Side-chain swaps in a nanobody against a UPF0033 domain protein

The target was a UPF0033 domain-containing protein from Pasteurellaceae, with this sequence: MQHQLDLTQYICPMPVLLTKQALENLPQGHQLIILVNYTSAVKDFELLCKKYNYQLISVESKPDYQKLLIKK

The starting nanobody, numbered sequentially along its chain rather than by an antibody scheme, was: QVQLQESGGGLVQAGGSLRLSCAASGRTSSIYAMGWFRQAPGKEREFVAAIFIPNGEKNYADSVKGRFTISRDNAKNTVYLQMNSLKPEDTAVYYCAAFELPLRTPGRQYWGQGTQVTVSS

Predicted structure:
């Protein structure tokens, strides 16, 4: 099951904080698509995934935003 | 629309305390998180603290952990920032912020007009 959050308009650090909150509320095995602008560092999402044993499946760099796929 | 009104700023000596309040009004049912940011002259607006409405989870900037506490009044759409052990480096305009959960579309963020906190040495 995939869900999507468009966080491209949010001031840092809200994108990573909202991502953490959203993943906490997902069932195991569900996937979350995250859209962020280039003010967000992918490393922050990598660290979040390492801390909570989530999988960062993919990162796509688009001209105006980044698309991350995370599995709980 | 959501309107945010801060209060409680002022002048205080180092080591002192202040409590800021932020009341939200308007279409507040869409608000997923509320928090505080601050901006000193010549600096970027920086994160201070946030509270998530559904579960009450709190987050703080490292520079304020142990000194500041965010809380929310369950009966009202009001958040508070208790600021203890204040330092001159805490001097800034403090802004209340509110954030919607951005399902499928970019979410909205809302800002108050700010309240000045000045900490004298």

All structures and outcomes here are model predictions, and experiments might show something different.

1. The first trial made the swap P102R in the binder's CDR3. The proline had rested against the target's L5, D6, L7 and Y10, and its backbone had been hydrogen bonded to that of D6. The variant was a better predicted binder and became the reference. The arginine only grazed the target's Q4 and L5, and the binder's R108 lost its backbone hydrogen bond to Y10, so the contacts did not account for the gain. Removing the rigid proline ring may have let the loop settle differently.

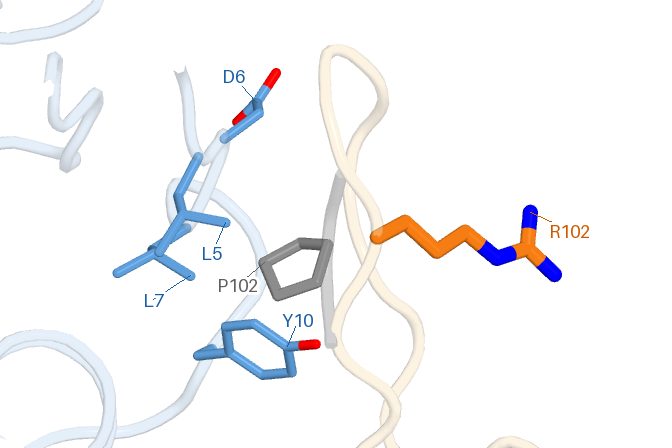
P102R beside target residues L5, D6, L7 and Y10, with the old side chain in gray, the new one in orange and the target's residues in blue. Here and below, any dashes link polar atoms that lie close in one sampled model; the text follows the consensus of the predictions, so the two can differ.

2. The next swap, G107W, also lay in CDR3, where the glycine had only brushed the target's D6, Q9 and Y10. Predicted binding was sharply reduced. The tryptophan spread over L5, D6, L7 and Y10 of the target, while the binder's P106 parted from D6 and its A50 from M14. A large ring probably occupied space that the loop needed for its own close approach, so touching more of the target brought no benefit.

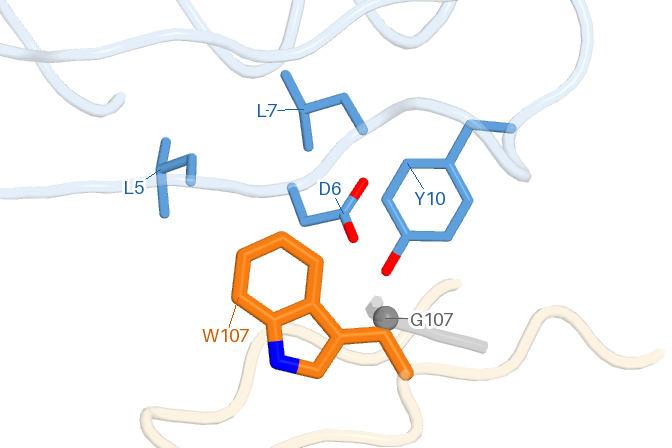
G107W with the target's L5, D6, L7 and Y10.

3. This trial combined A33I in CDR1 with R104N in CDR3. The alanine had scarcely reached the target's M14, and the arginine had formed a backbone-to-backbone hydrogen bond with Q4, on a target strand. The pair was predicted to improve binding, and both swaps entered the reference. I33 lay against the target's helical residues M14, L17 and L18, while N104 kept the backbone pairing and added a hydrogen bond to the backbone of Q4. Elsewhere in the binder, F99 gained L18 and L101 gained Q21 and A22, whereas Y32 and F52 gave up L18 and A50 gave up M14. Better filling of a nonpolar patch and firmer attachment to the strand were both plausible causes, and the trial could not separate them.

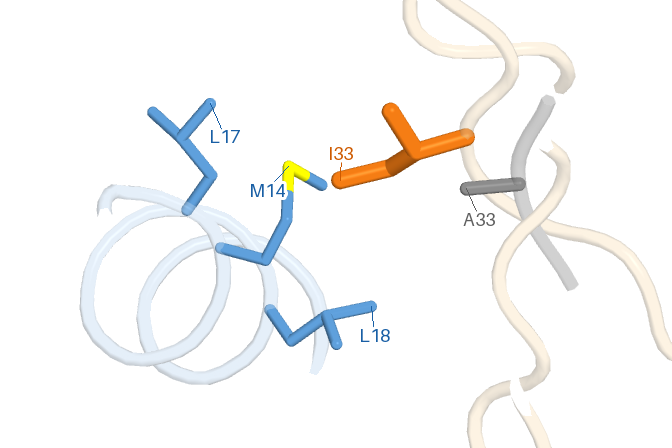
A33I with the target's M14, L17 and L18.

4. R108K exchanged one positive side chain for another at a CDR3 position whose backbone, in the current reference, was hydrogen bonded to the target's Y10. Predicted binding was essentially unchanged, and the reference kept its arginine. The lysine made the same bond. A contact through the main chain does not call on arginine's guanidinium group, which probably explained why a similar long, charged residue served as well.

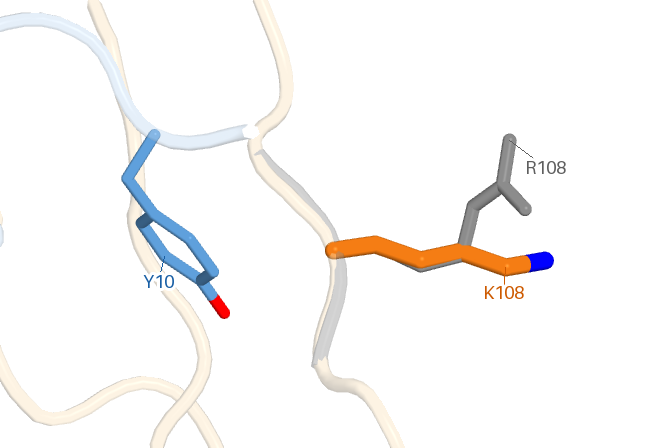
R108K with the target's Y10.

5. G107K placed a long, flexible side chain on the CDR3 glycine, which by now made a backbone hydrogen bond to the target's Y10. The result was a much poorer predicted binder. The lysine leaned on the target's L5, D6 and Y10, but the glycine's bond was gone. The binder also lost the E100 backbone bond to Y10, the Q109 bond to the backbone of I11, and the contact of F99 with I11. Since lysine and tryptophan differ so much in chemistry, the likely common fault was having a sizeable side chain here at all.

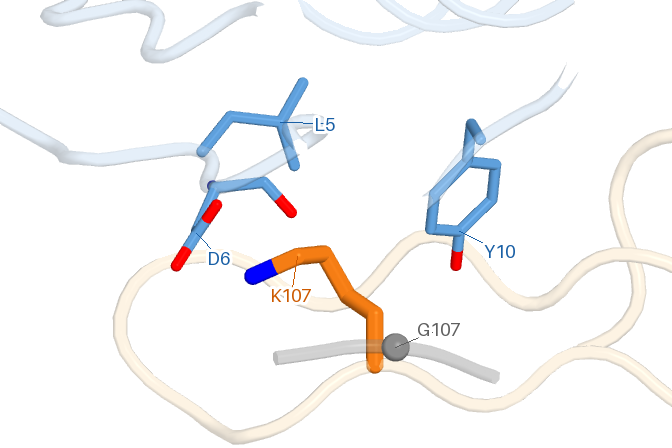
G107K with the target's L5, D6 and Y10.

6. In this trial F99E put an acid in place of a CDR3 phenylalanine that had been nestled among the target's Y10, I11, M14 and L18. The swap was predicted to be severely damaging. The glutamate still touched Y10, M14 and L18 but no longer I11. The binder's F47 picked up M14 as I33 lost it, and both G107 and R108 lost their backbone bonds to Y10. Burying a carboxylate among largely nonpolar groups means stripping away its water with little in return, which was the probable cost.

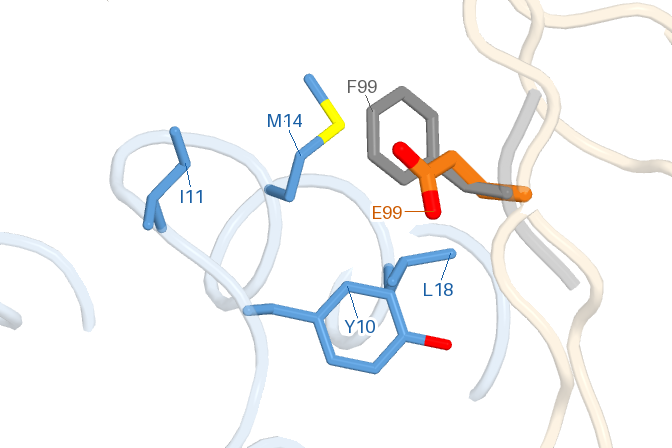
F99E with the target's Y10, I11, M14 and L18.

7. The swap L103R altered a CDR3 leucine that had sat against H3 and L5 on the target's strand. It was predicted to impair binding greatly. The arginine found no lasting contact with the target. The binder's Y32 and L101 both came away from Q21, and F99 from L18, although F47 gained L17 and P106 gained Q9. The leucine appeared to act as a hydrophobic anchor whose loss was felt as far away as the target's helix, and a charged group that prefers water could not take over that role.

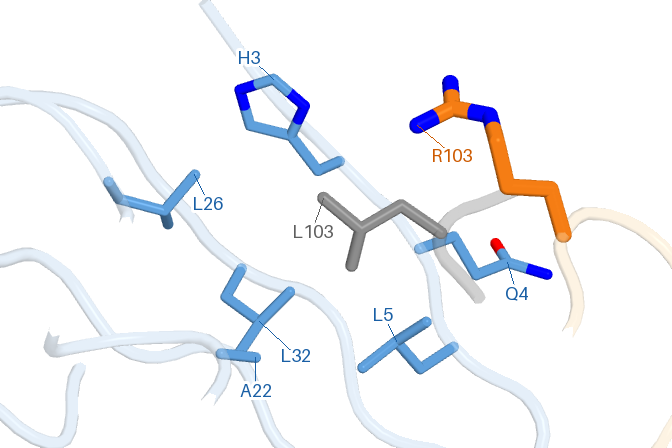
L103R with the target's H3, Q4, L5, A22, L26 and L32.

8. Y32E introduced an acid into CDR1, where the tyrosine had lain against Q21 of the target's helix. The swap was predicted to be tolerated, with no clear gain, and it was not carried forward. The glutamate kept the contact with Q21, while the binder's F99 and Q109 lost their interactions with the target's I11. Unlike position 99, this position faced a polar partner, which probably made a charge easier to accommodate and the aromatic ring dispensable.

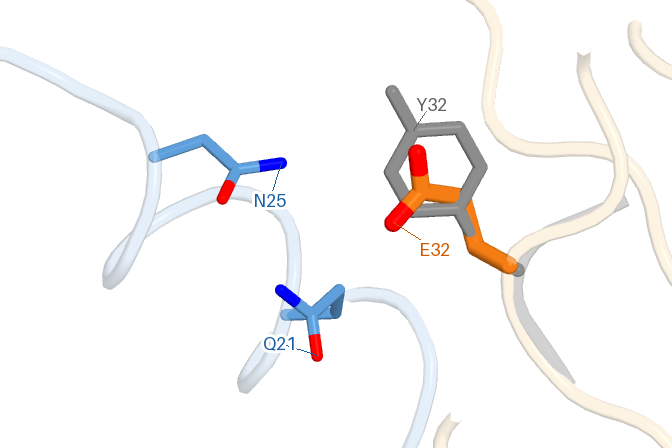
Y32E with the target's Q21 and N25.

9. A50I enlarged a CDR2 alanine that had been only in glancing contact with the target's L17. The variant was inferior to the reference by the score. The isoleucine did press against L17, but the binder's F99 lost I11 and L18, and E100 lost its backbone bond to Y10. The added bulk may have propped the target away from CDR3. The same substitution had been part of a gain at position 33, so its value seemed to depend on the room available.

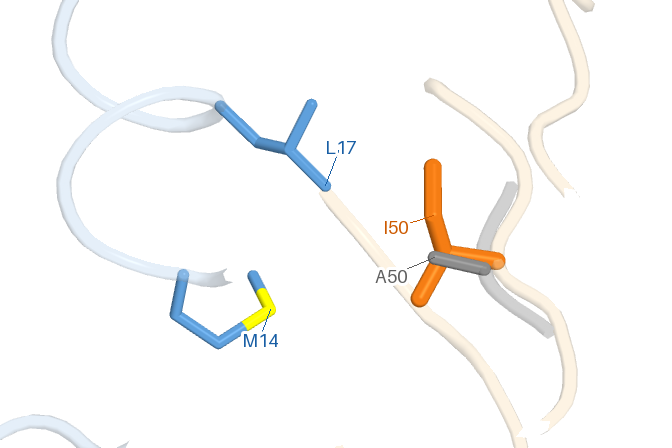
A50I with the target's M14 and L17.

10. Two swaps were made together, I33S in CDR1 and N104I in CDR3. The isoleucine had covered the target's M14, L17 and L18, and the asparagine had held the backbone of Q4 by main-chain pairing and a further hydrogen bond. Predicted binding was reduced. S33 only skimmed M14, and I104 kept the pairing without the extra bond. The binder's Y32 and F52 returned to L18, and F52 also reached M14, while F99 lost L18 and L101 lost Q21 and A22. This largely undid the rearrangement of trial 3. It was consistent with a need for nonpolar bulk at 33, a polar group at 104, or both.

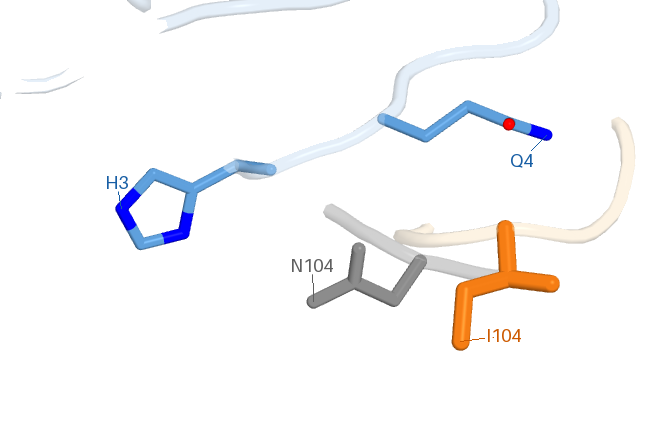
N104I with the target's H3 and Q4.

11. This trial paired E57W in CDR2 with G107L in CDR3. The glutamate had formed a salt bridge with the target's K20 while lying near the like charge of E24, and the glycine had bonded to Y10 through its backbone. Together the swaps gave a poorer predicted binder. W57 lay along the target's L17 and K20, giving up the salt bridge but also the repulsion. L107 touched L5 and Y10, yet the backbone bonds to Y10 from binder positions 100, 107 and 108 all disappeared, as did the contact of F99 with I11. The earlier results at 107 made the leucine a likely culprit, and the tryptophan's own effect remained unknown.

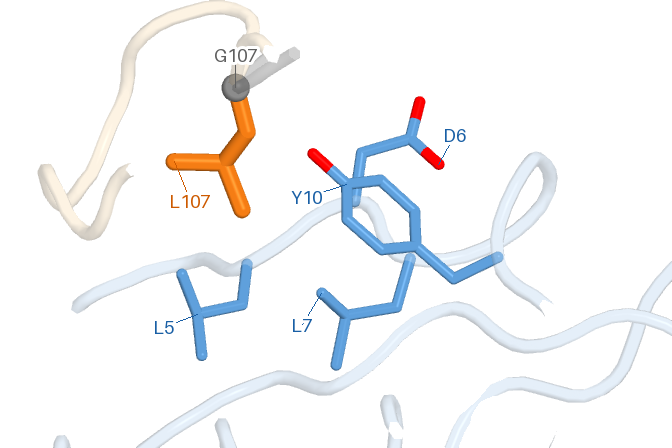
G107L with the target's L5, D6, L7 and Y10.

12. L103A shortened the CDR3 leucine that had rested on the target's H3 and L5. Predicted binding fell steeply. The alanine had no persistent partner on the target, and the binder's Y32, I33 and F99 lost Q21, L17 and L18, respectively. Because alanine adds neither charge nor bulk, the result suggested that removing the leucine's nonpolar surface was enough to unsettle the interface.

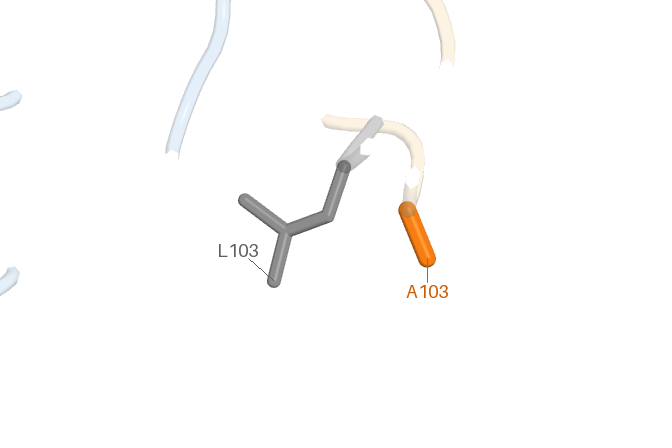
L103A, shown with the old binder laid onto the new pose and no target residue near enough to be drawn.

13. L103D gave the same position a short, acidic side chain in place of the leucine's contact with the target's H3 and L5. This was predicted to be highly damaging. The aspartate made only slight contact with Q4 and L5. The neighboring binder residue N104 lost its extra bond to the backbone of Q4, F99 lost L18, and L101 lost Q21. With positive, negative and small neutral replacements all faring badly, the missing hydrophobic anchor was a better explanation than any particular charge.

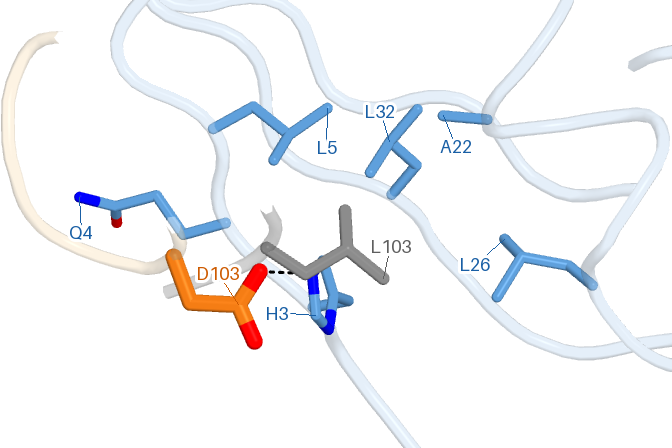
L103D with the target's H3, Q4, L5, A22, L26 and L32.

14. Y32F in CDR1 was tried together with N104I in CDR3. The tyrosine had touched the target's Q21, and the asparagine had been hydrogen bonded to the backbone of Q4. The combination was far inferior by the score. F32 made no stable contact, and I104 merely brushed the target's Q4 and D6, having lost even the main-chain pairing. The binder's P106 gained Q9, but F99 lost L18 and L101 lost Q21 and A22, as in trial 10. That shared pattern cast suspicion on N104I, although it was never tested alone and the loss of the tyrosine hydroxyl may have contributed.

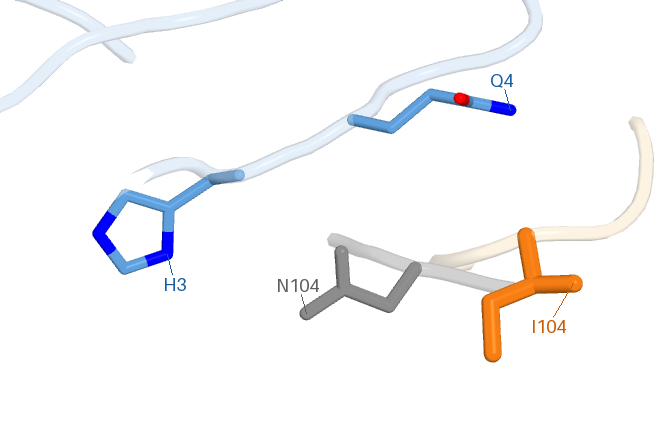
N104I with the target's H3 and Q4.

15. L103F substituted an aromatic ring for the CDR3 leucine beside the target's H3 and L5. It was predicted to impair binding, though less than the other swaps at this position. The phenylalanine kept both contacts and reached on to the target's A22 and L32, with no losses elsewhere. Retaining a large nonpolar group probably limited the harm. The contacts did not explain why it fell short of leucine, but a rigid, flat ring may have fitted the site less comfortably.

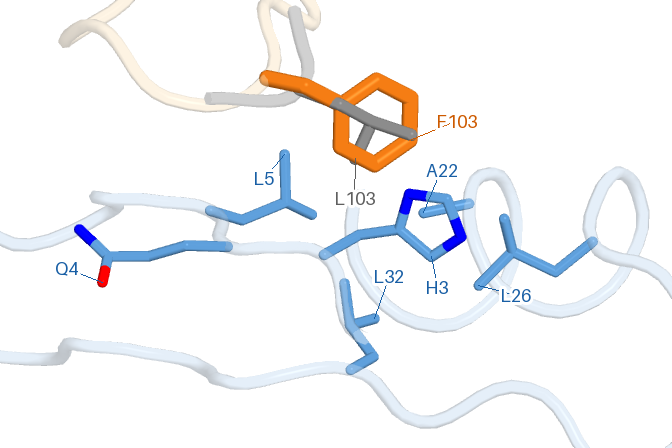
L103F with the target's H3, Q4, L5, A22, L26 and L32.

16. S30G removed the side chain of a CDR1 serine that had made no consistent contact with the target. The swap was predicted to be advantageous and was adopted into the reference. The glycine made no such contact either. Meanwhile the binder's F99 lost I11, and E100 and R108 lost their backbone bonds to Y10, so these interactions were evidently not essential in themselves. Nothing in the contacts explained the gain, though glycine's wider range of backbone angles may have eased the shape of CDR1.

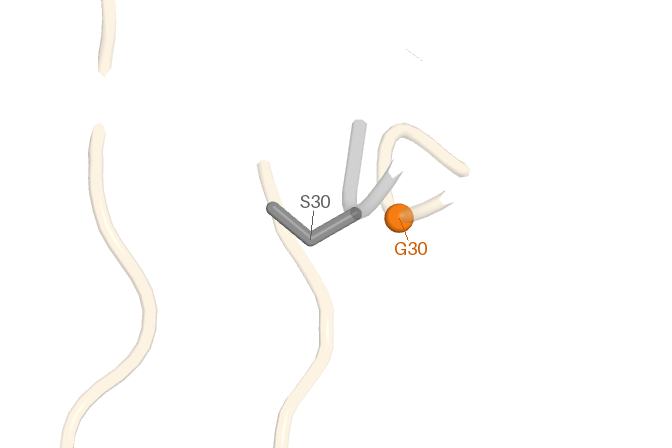
S30G, with no target residue near enough to be drawn.

17. R108Y and Q109W placed aromatic residues side by side in CDR3. The arginine had only lightly touched the target's Y10, whereas the glutamine had lain against Y10 and hydrogen bonded to the backbone of Q9. Predicted binding was drastically reduced, and the reference stood. The complex could not be modelled with confidence, so no new contacts could be assigned. Crowding against the target's loop or loss of the glutamine's bond might have been responsible, but neither swap could be singled out.

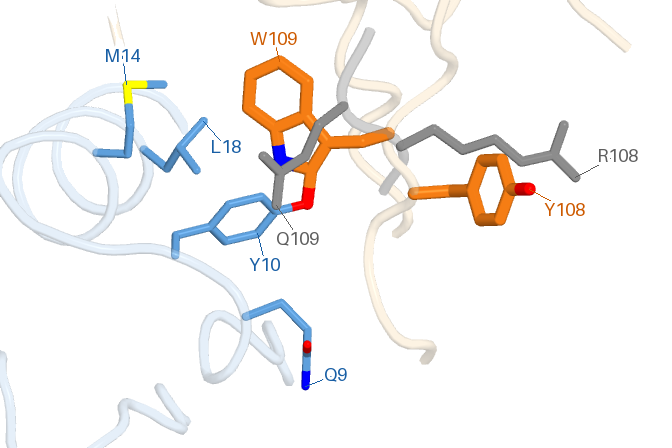
R108Y and Q109W with the target's Q9, Y10, M14 and L18.

The best design overall was the reference from trial 16, which carried S30G, A33I, P102R and R104N. It was a far better predicted binder than the starting nanobody, and its interface was modelled with confidence.

Its sequence was: QVQLQESGGGLVQAGGSLRLSCAASGRTSGIYIMGWFRQAPGKEREFVAAIFIPNGEKNYADSVKGRFTISRDNAKNTVYLQMNSLKPEDTAVYYCAAFELRLNTPGRQYWGQGTQVTVSS

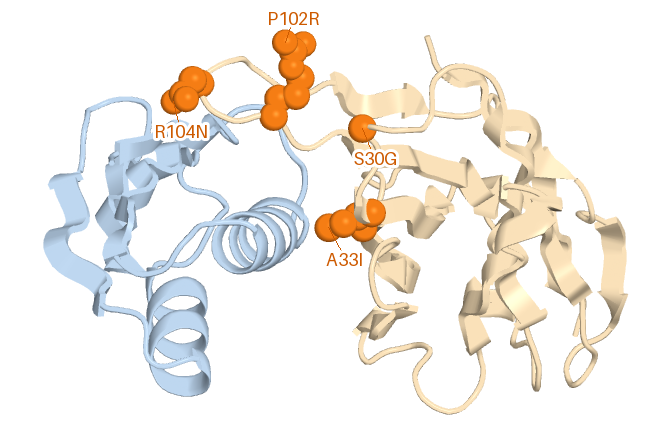
The whole final complex, with the target in pale blue, the binder in pale orange and the side chains that differ from the start as orange spheres.

For this target, the predictions favored nonpolar cover over the helical face at M14, L17 and L18 and over the adjoining loop from Y10 to P13. The binder's I33, F52, F99 and L101 supplied it, along with the framework residues F37, F47 and W111, although of these only positions 33 and 99 were varied. At the target's strand, the preference was for leucine at binder position 103 against H3 and L5 and, less certainly, asparagine at 104 to bond with the backbone of Q4. Near the target's Y10, the favored arrangement was glycine at 107, with Q109 bonded to the backbone of Q9. The binder's E57 kept a salt bridge to K20, whose worth was never tested alone.

The predictions also preferred arginine to proline at binder position 102 and glycine to serine at 30, for reasons the contacts did not reveal, and they tolerated glutamate at 32 and lysine at 108. They disfavored an acid at 99, a charged, small or aromatic residue at 103, added bulk at 50 or 107, and paired aromatics at 108 and 109. Throughout, a side chain that touched more of the target was no guarantee of better predicted binding.